Target, a Dabb family protein from Eubacteriales: MMITHVVFFKMKSEALGKTGNENAQELAEKFQKISEKIPGVISTETGHNYNREERFYDMCLNQKFESKEALEKYLVHPLHLKVREFVFQVIDHRIVVDYEFH

Starting binder, a nanobody: QVQLVESGGGLVQAGGSLTLSCVASGRTDLIHIMGWFRQAPGKEREFVAAILWSSGRTNYADSVKGRFTISRDDAKNTVYLQMNSLKPEETAVYYCAAILDDRRGGIIKDLLYWGQGTQVTVSS

Here is the predicted structure of the unmutated complex.
Amino acid sequence: MMITHVVFFKMKSEALGKTGNENAQELAEKFQKISEKIPGVISTETGHNYNREERFYDMCLNQKFESKEALEKYLVHPLHLKVREFVFQVIDHRIVVDYEFH
Amino acid sequence: QVQLVESGGGLVQAGGSLTLSCVASGRTDLIHIMGWFRQAPGKEREFVAAILWSSGRTNYADSVKGRFTISRDDAKNTVYLQMNSLKPEETAVYYCAAILDDRRGGIIKDLLYWGQGTQVTVSS
């Protein structure tokens, strides 16, 4: 069973001397970059919300994994953990849905 | 909030073994991932090993695979790093880290905590 991992990010309005939008763009690029290097990641899509009202989330990450085990290995992979260090500094919060498909 | 306390560092000869421990206290119910990083003088901190708390899934830096083992004791909120066949280049301060997923109200706030570090010195 393959896994789809969907994350919606709400960015801090400002962090690391950059706006939330600037940090969202950088975060998306970081996820895309590590996906090319980590085994078991089938695909990674990022999207920036064109609706900019405060009640909306700012960015979506949609990733597909070969298996639950592949997702678990990704979560503890050093490249992903490096991205989490950036996440801790730039996001306010997130929500997550994981589901199986074939 | 979580406090992390490392122990087990020291001086060891090349080829020797050490076991590091890290005890977490406080909001340990929120622990998602624990891991070990190290920093040698004049170098950037580097990843050593991590364990996903829910399943026990592990990952290791390539340089330590087969020689180091990360493990956990859920009941004691403790993570261990067994280090075998130690090399002089593994001399560093070893840091415990914890990632917490604070999930109040269905949203997740990510939290990262570091220990104070424990010195490991491997003599040639």

The site spans the target's helices and strands. On the helices, the binder's CDR1, CDR2 and framework cover a hydrophobic patch (L75, V76, P78, L81) beside acidic E72. CDR3 follows the target strand from D92 to V96 and meets target F88 and two arginines, R84 and R94. Numbering is sequential along each chain, not by an antibody scheme.

All structures and outcomes here are computed, not measured. Each step mutates the best binder so far, called the reference.

Do S55N and L112T give the binder better predicted affinity than the starting reference has?

Result: No, far poorer. N55 keeps serine's hydrogen bond to target E72, but T112 only grazes target F88, which leucine covered. Binder I99 also leaves F88, and L52 leaves target L75. Lost hydrophobic contact is a plausible cause.

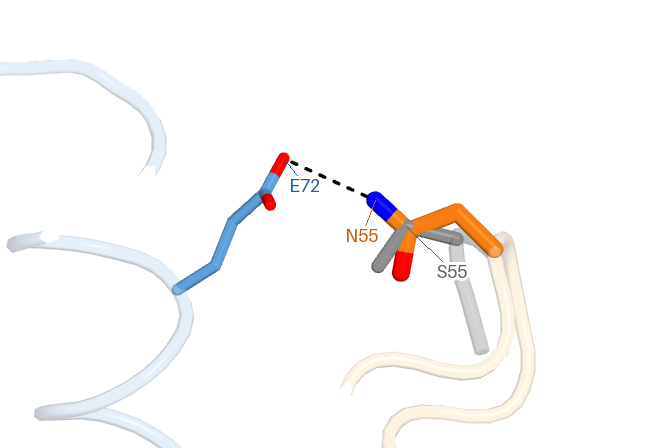
S55N beside target E72, with the old side chain gray, the new one orange and target residues blue. These views use one predicted model apiece and draw its polar contacts as dashes; the description keeps to bonds found in a majority of the models.

Is the T58E, I99G variant predicted to improve on the reference?

Result: No, it is a large setback. No reliable bound arrangement emerges. In the reference, T58 brushes target V76 and I99 rests on target F88, so adding charge near the first or stripping cover from the second could be responsible.

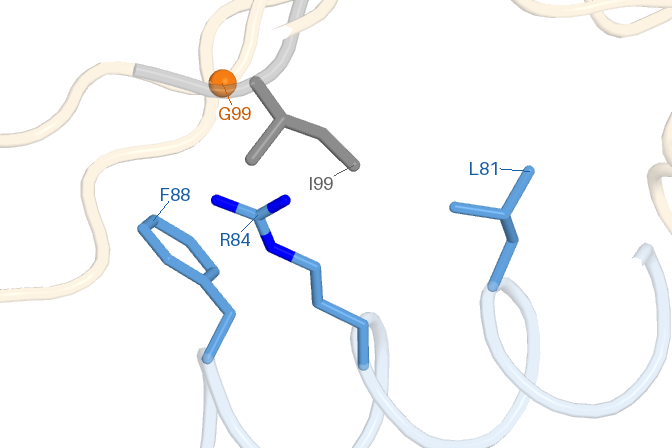
I99G with target L81, R84 and F88.

Do I33E and R57K make this a weaker binder in the prediction?

Result: Yes, far weaker. The variant cannot be placed with confidence. I33 lay against target V76, a poor partner for a carboxylate. R57 lay along target E69, E72 and K73, forming a salt bridge with E72; lysine keeps its charge but not its shape.

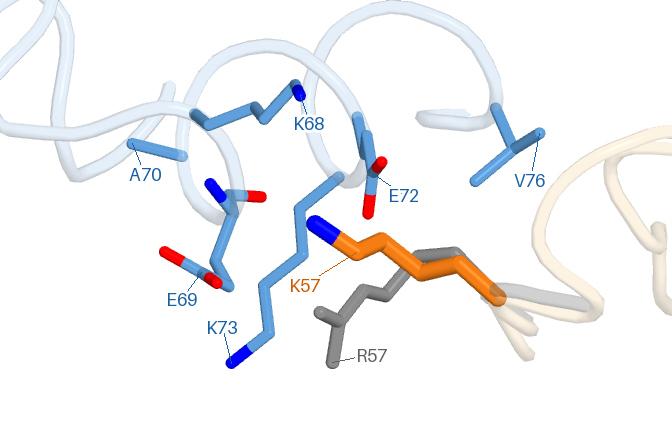
R57K, laid onto the earlier pose, with target K68, E69, A70, E72, K73 and V76.

Do H32E and K109F disrupt the modelled association with the target?

Result: No, they promote it, and both enter the reference. H32 hardly reached target L75 and R84, whereas E32 forms salt bridges with target R84 and R94. F109 trades lysine's salt bridge with target D92 for packing against H93. An acid suits the arginine pair, though neither mutation can be credited alone.

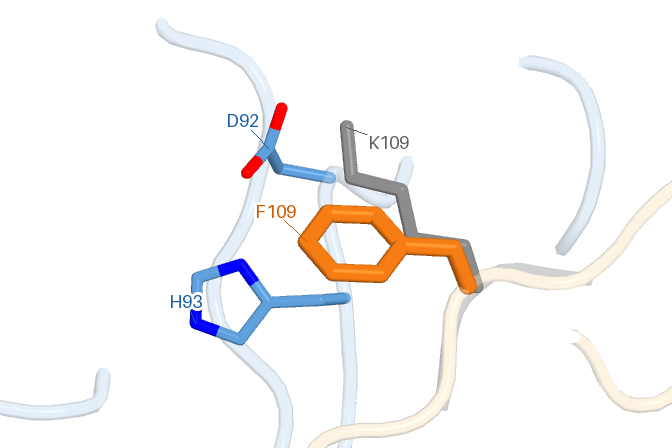
K109F with target D92 and H93.

What affinity change is expected from G106T and I108V?

Result: A decrease. G106 skimmed target I95, while I108 made a backbone hydrogen bond with target R94 and packed against R94 and V96. Neither replacement holds a steady contact, suggesting that this part of CDR3 slips off the strand.

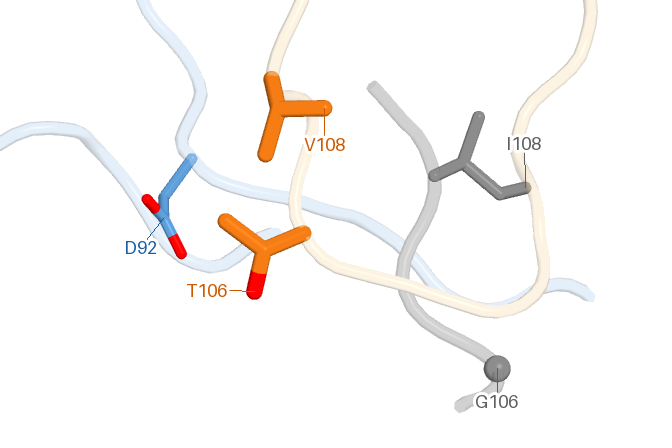
I108V and G106T near target D92, with the old binder laid onto the new pose.

Is predicted binding better after I107L and D110Y, or not?

Result: It is far worse. I107 lay on target H93 and I95; D110 bridged both target arginines and touched F88. Neither new residue stays on the target, and binder I108 loses its packing too. A bulky, neutral ring probably cannot stand in for the acid.

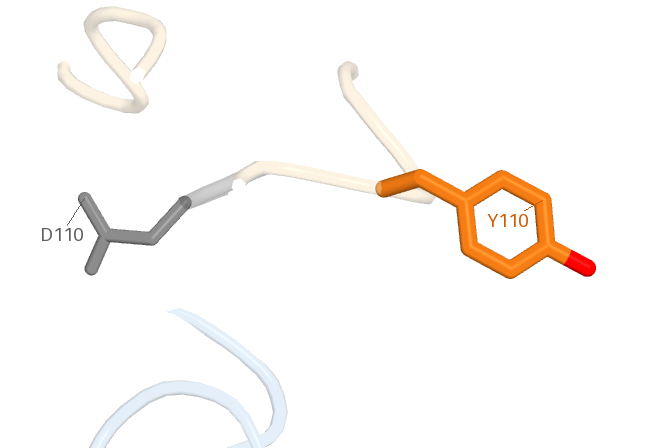
D110Y, with the old binder laid onto the new pose and no target residue near enough to draw.

Do S55R and N59D give better computed affinity than the reference has?

Result: No, poorer. R55 turns the hydrogen bond with target E72 into a salt bridge. D59 keeps target V76 but shifts from H77 to P78 and loses the hydrogen bond to the K73 backbone, perhaps because aspartate lacks asparagine's donor group. Binder A50 also leaves V76.

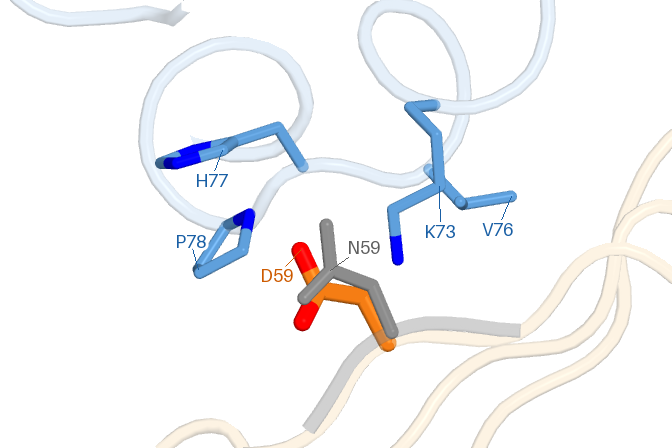
N59D with target K73, V76, H77 and P78.

Is the I33T, L111A variant a predicted improvement on the reference?

Result: No, a setback. The smaller, more polar T33 nearly loses target V76, while position 111 remains marginal to target F88. Binder N59 lets go of target K73 and H77. New contacts, from L52 to target V76 and I99 to target R84, apparently fail to compensate.

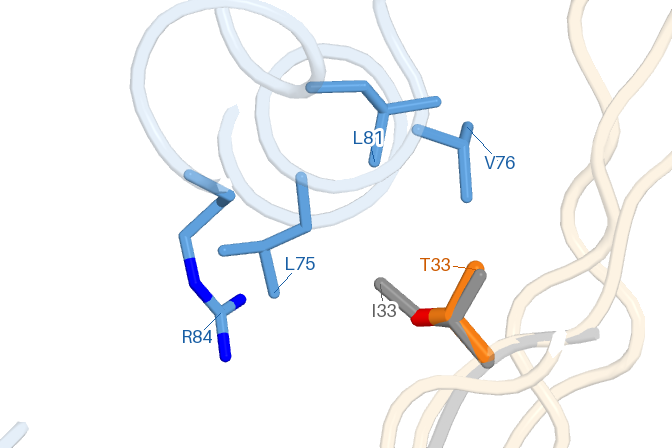
I33T with target L75, V76, L81 and R84.

Are S55R and I99V expected to weaken binding?

Result: Yes, they are. R55 leans on target E72 with neither serine's hydrogen bond nor a salt bridge. V99 still reaches target F88, but binder N59 loses target H77. These modest changes do not single out a cause.

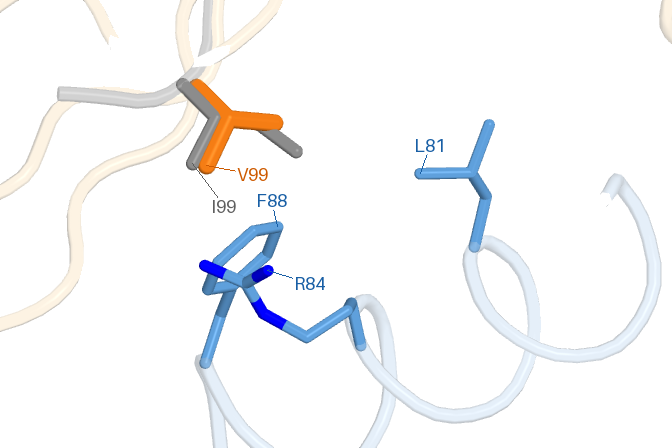
I99V with target L81, R84 and F88.

Do N59V and I99W disrupt the predicted association?

Result: No, it is about the same, and the reference stands. V59 retains only target V76, losing K73 and H77, while W99 moves from target F88 to L81 and R84. Binder A50 and D110 lose some packing as I33, L52 and L112 gain some, so the effects may cancel.

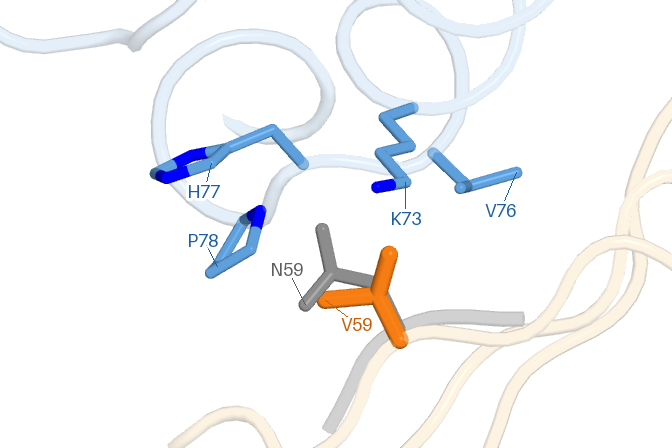
N59V with target K73, V76, H77 and P78.

What is the expected affinity change with D101S and L112R?

Result: An increase, and both mutations join the reference. D101, which initially bridged both target arginines, by now only grazes R94, as does S101. R112 preserves leucine's packing on target F88 and adds a salt bridge to E85, while binder N59 gains packing on target K73. Arginine's long stem and charged tip seem to serve both neighbours, although D101S may contribute.

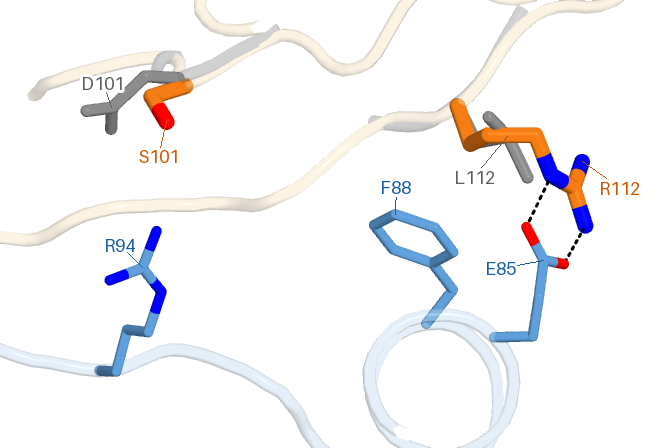
L112R and D101S with target E85, F88 and R94.

Is modelled binding better after I33P and S55D, or not?

Result: It is far worse. With no trustworthy complex, reasons are tentative. Proline may distort the loop that held I33 against target V76, and D55 puts a negative charge where serine hydrogen-bonded to acidic target E72.

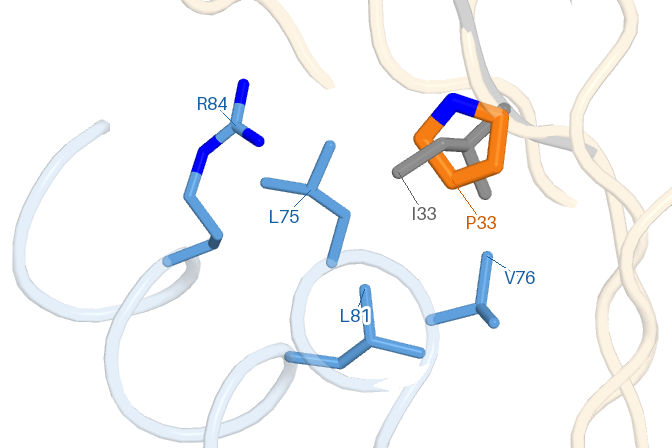
I33P, laid onto the earlier pose, with target L75, V76, L81 and R84.

Do I99L and F109M give better predicted affinity than the reference has?

Result: No, poorer. L99 meets target R84 instead of F88, and M109 scarcely reaches target H93, where the phenyl ring rested. Binder D110 also leaves F88. Losses at these two target rings may outweigh gains such as a hydrogen bond from S101 to target R94.

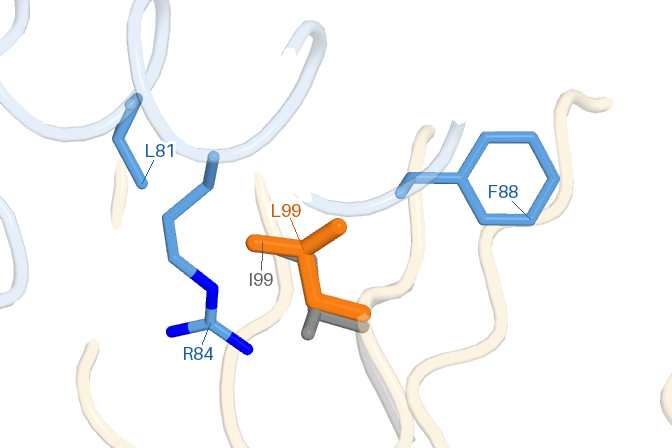
I99L with target L81, R84 and F88.

Is the E32Q, R112F variant predicted to improve on the reference?

Result: No, it falls behind. Q32 replaces salt bridges to both target arginines with a hydrogen bond to R84. F112 lies against target R84, E85 and F88 but cannot pair with E85's charge. The lost charges probably matter, though binder N59 also detaches from target K73 and H77.

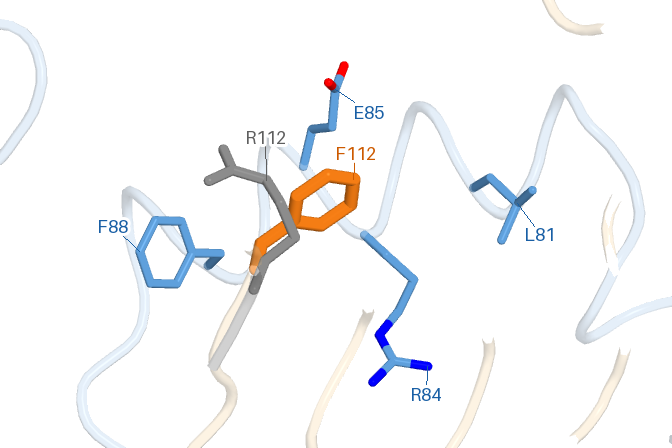
R112F with target L81, R84, E85 and F88.

Do I33R and G106Y weaken the computed binding?

Result: Yes, greatly. No dependable placement is found. Arginine brings charge and bulk where I33 met hydrophobic target V76, and tyrosine may crowd the spot where G106 passed target I95. Either could be the cause.

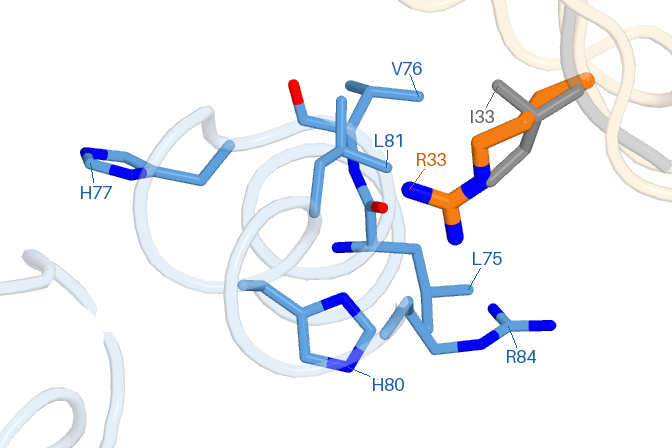
I33R, laid onto the earlier pose, with target L75, V76, H77, H80, L81 and R84.

Are S55F and I107R predicted to disrupt association?

Result: No, it is essentially unaffected, and neither is kept. F55 swaps the hydrogen bond with target E72 for packing, and R107 rests on target H93 as isoleucine did. Both positions appear to accept quite different chemistry.

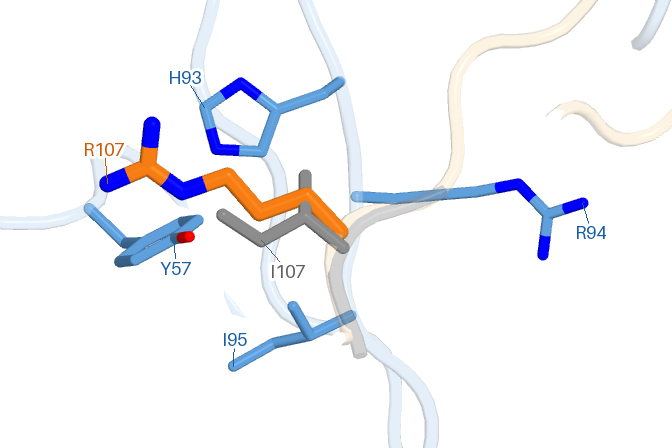
I107R with target Y57, H93, R94 and I95.

What affinity change is expected from R57V and I108V?

Result: None to speak of, so the reference stays. V57 still touches target E72 and K73, but the E69 contact and E72 salt bridge go, as does binder S55's hydrogen bond. V108 loses target V96 yet keeps the backbone bond to R94. The earlier loss with I108V may therefore reflect G106T or that combination.

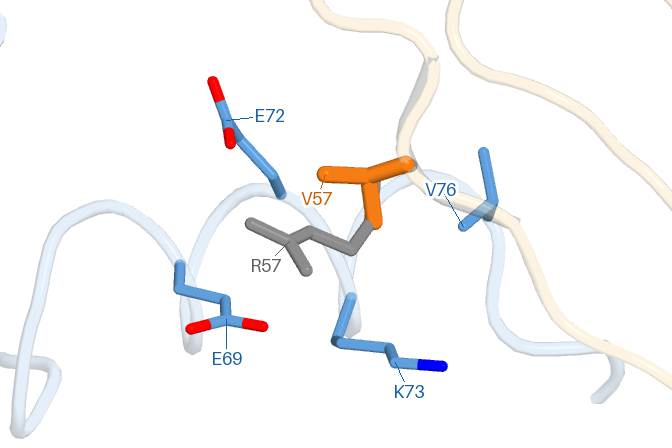
R57V with target E69, E72, K73 and V76.

Is predicted binding better after S55A and D110L, or not?

Result: It is far worse. A55 touches target E72 without a hydrogen bond. L110 fits against target R84, F88 and R94 but forfeits aspartate's salt bridges. Since other steps lose the S55 bond at little apparent cost, the missing acid is the likelier cause.

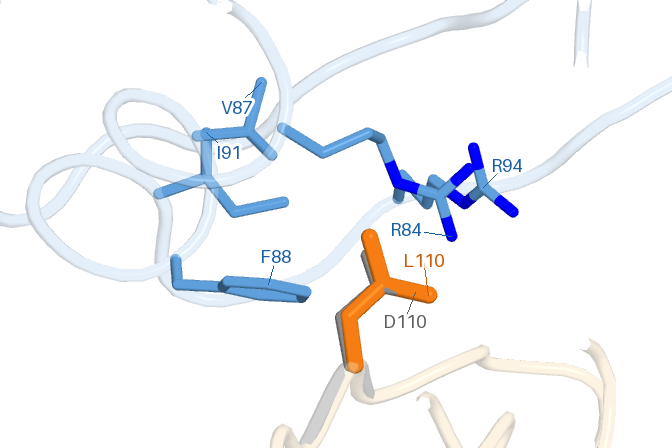
D110L with target R84, V87, F88, I91 and R94.

Do G106P and I108L give better modelled affinity than the reference has?

Result: No, about equal, and neither is kept. Like glycine, P106 only skims the target strand. L108 gives up target V96 but retains the packing and backbone bond with R94, suggesting that strand pairing matters more than the exact aliphatic side chain.

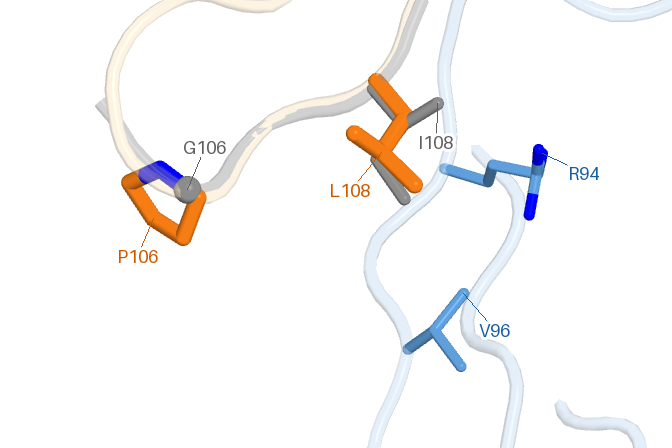
I108L and G106P with target R94 and V96.

The best design overall carries H32E, D101S, K109F and L112R, and is predicted to bind far better than the start, with a confidently modelled interface: QVQLVESGGGLVQAGGSLTLSCVASGRTDLIEIMGWFRQAPGKEREFVAAILWSSGRTNYADSVKGRFTISRDDAKNTVYLQMNSLKPEETAVYYCAAILSDRRGGIIFDLRYWGQGTQVTVSS

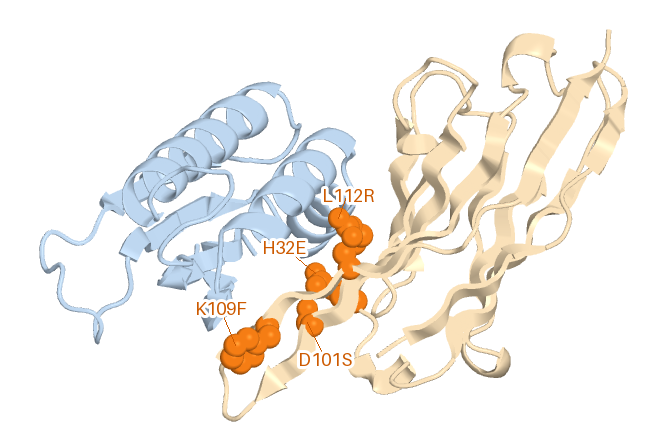
The final complex, with the target pale blue, the binder pale orange and the side chains changed from the start as orange spheres.

What does this target want from a binder?

The predictions favor matched charges around target F88: acids at binder positions 32 and 110 facing target R84 and R94, and an arginine at 112 that pairs with target E85 while covering F88. Both variants lacking D110 fare far worse. They also favor isoleucine at 33 on target V76, isoleucine at 99 on F88, and phenylalanine at 109 on target H93. Binder F47, A50 and L52, never varied, complete the hydrophobic cover, with N59 bonding to the target backbone nearby. At 108, isoleucine, valine or leucine can serve when the backbone bond to target R94 survives.

Binder positions 55, 57, 106 and 107 tolerate some substitutions. The predictions disfavor neutralizing 32, 110 or 112, placing polar residues or proline at 33, and removing the side chain at 99. Because every step changes two residues, each single-position preference remains an inference.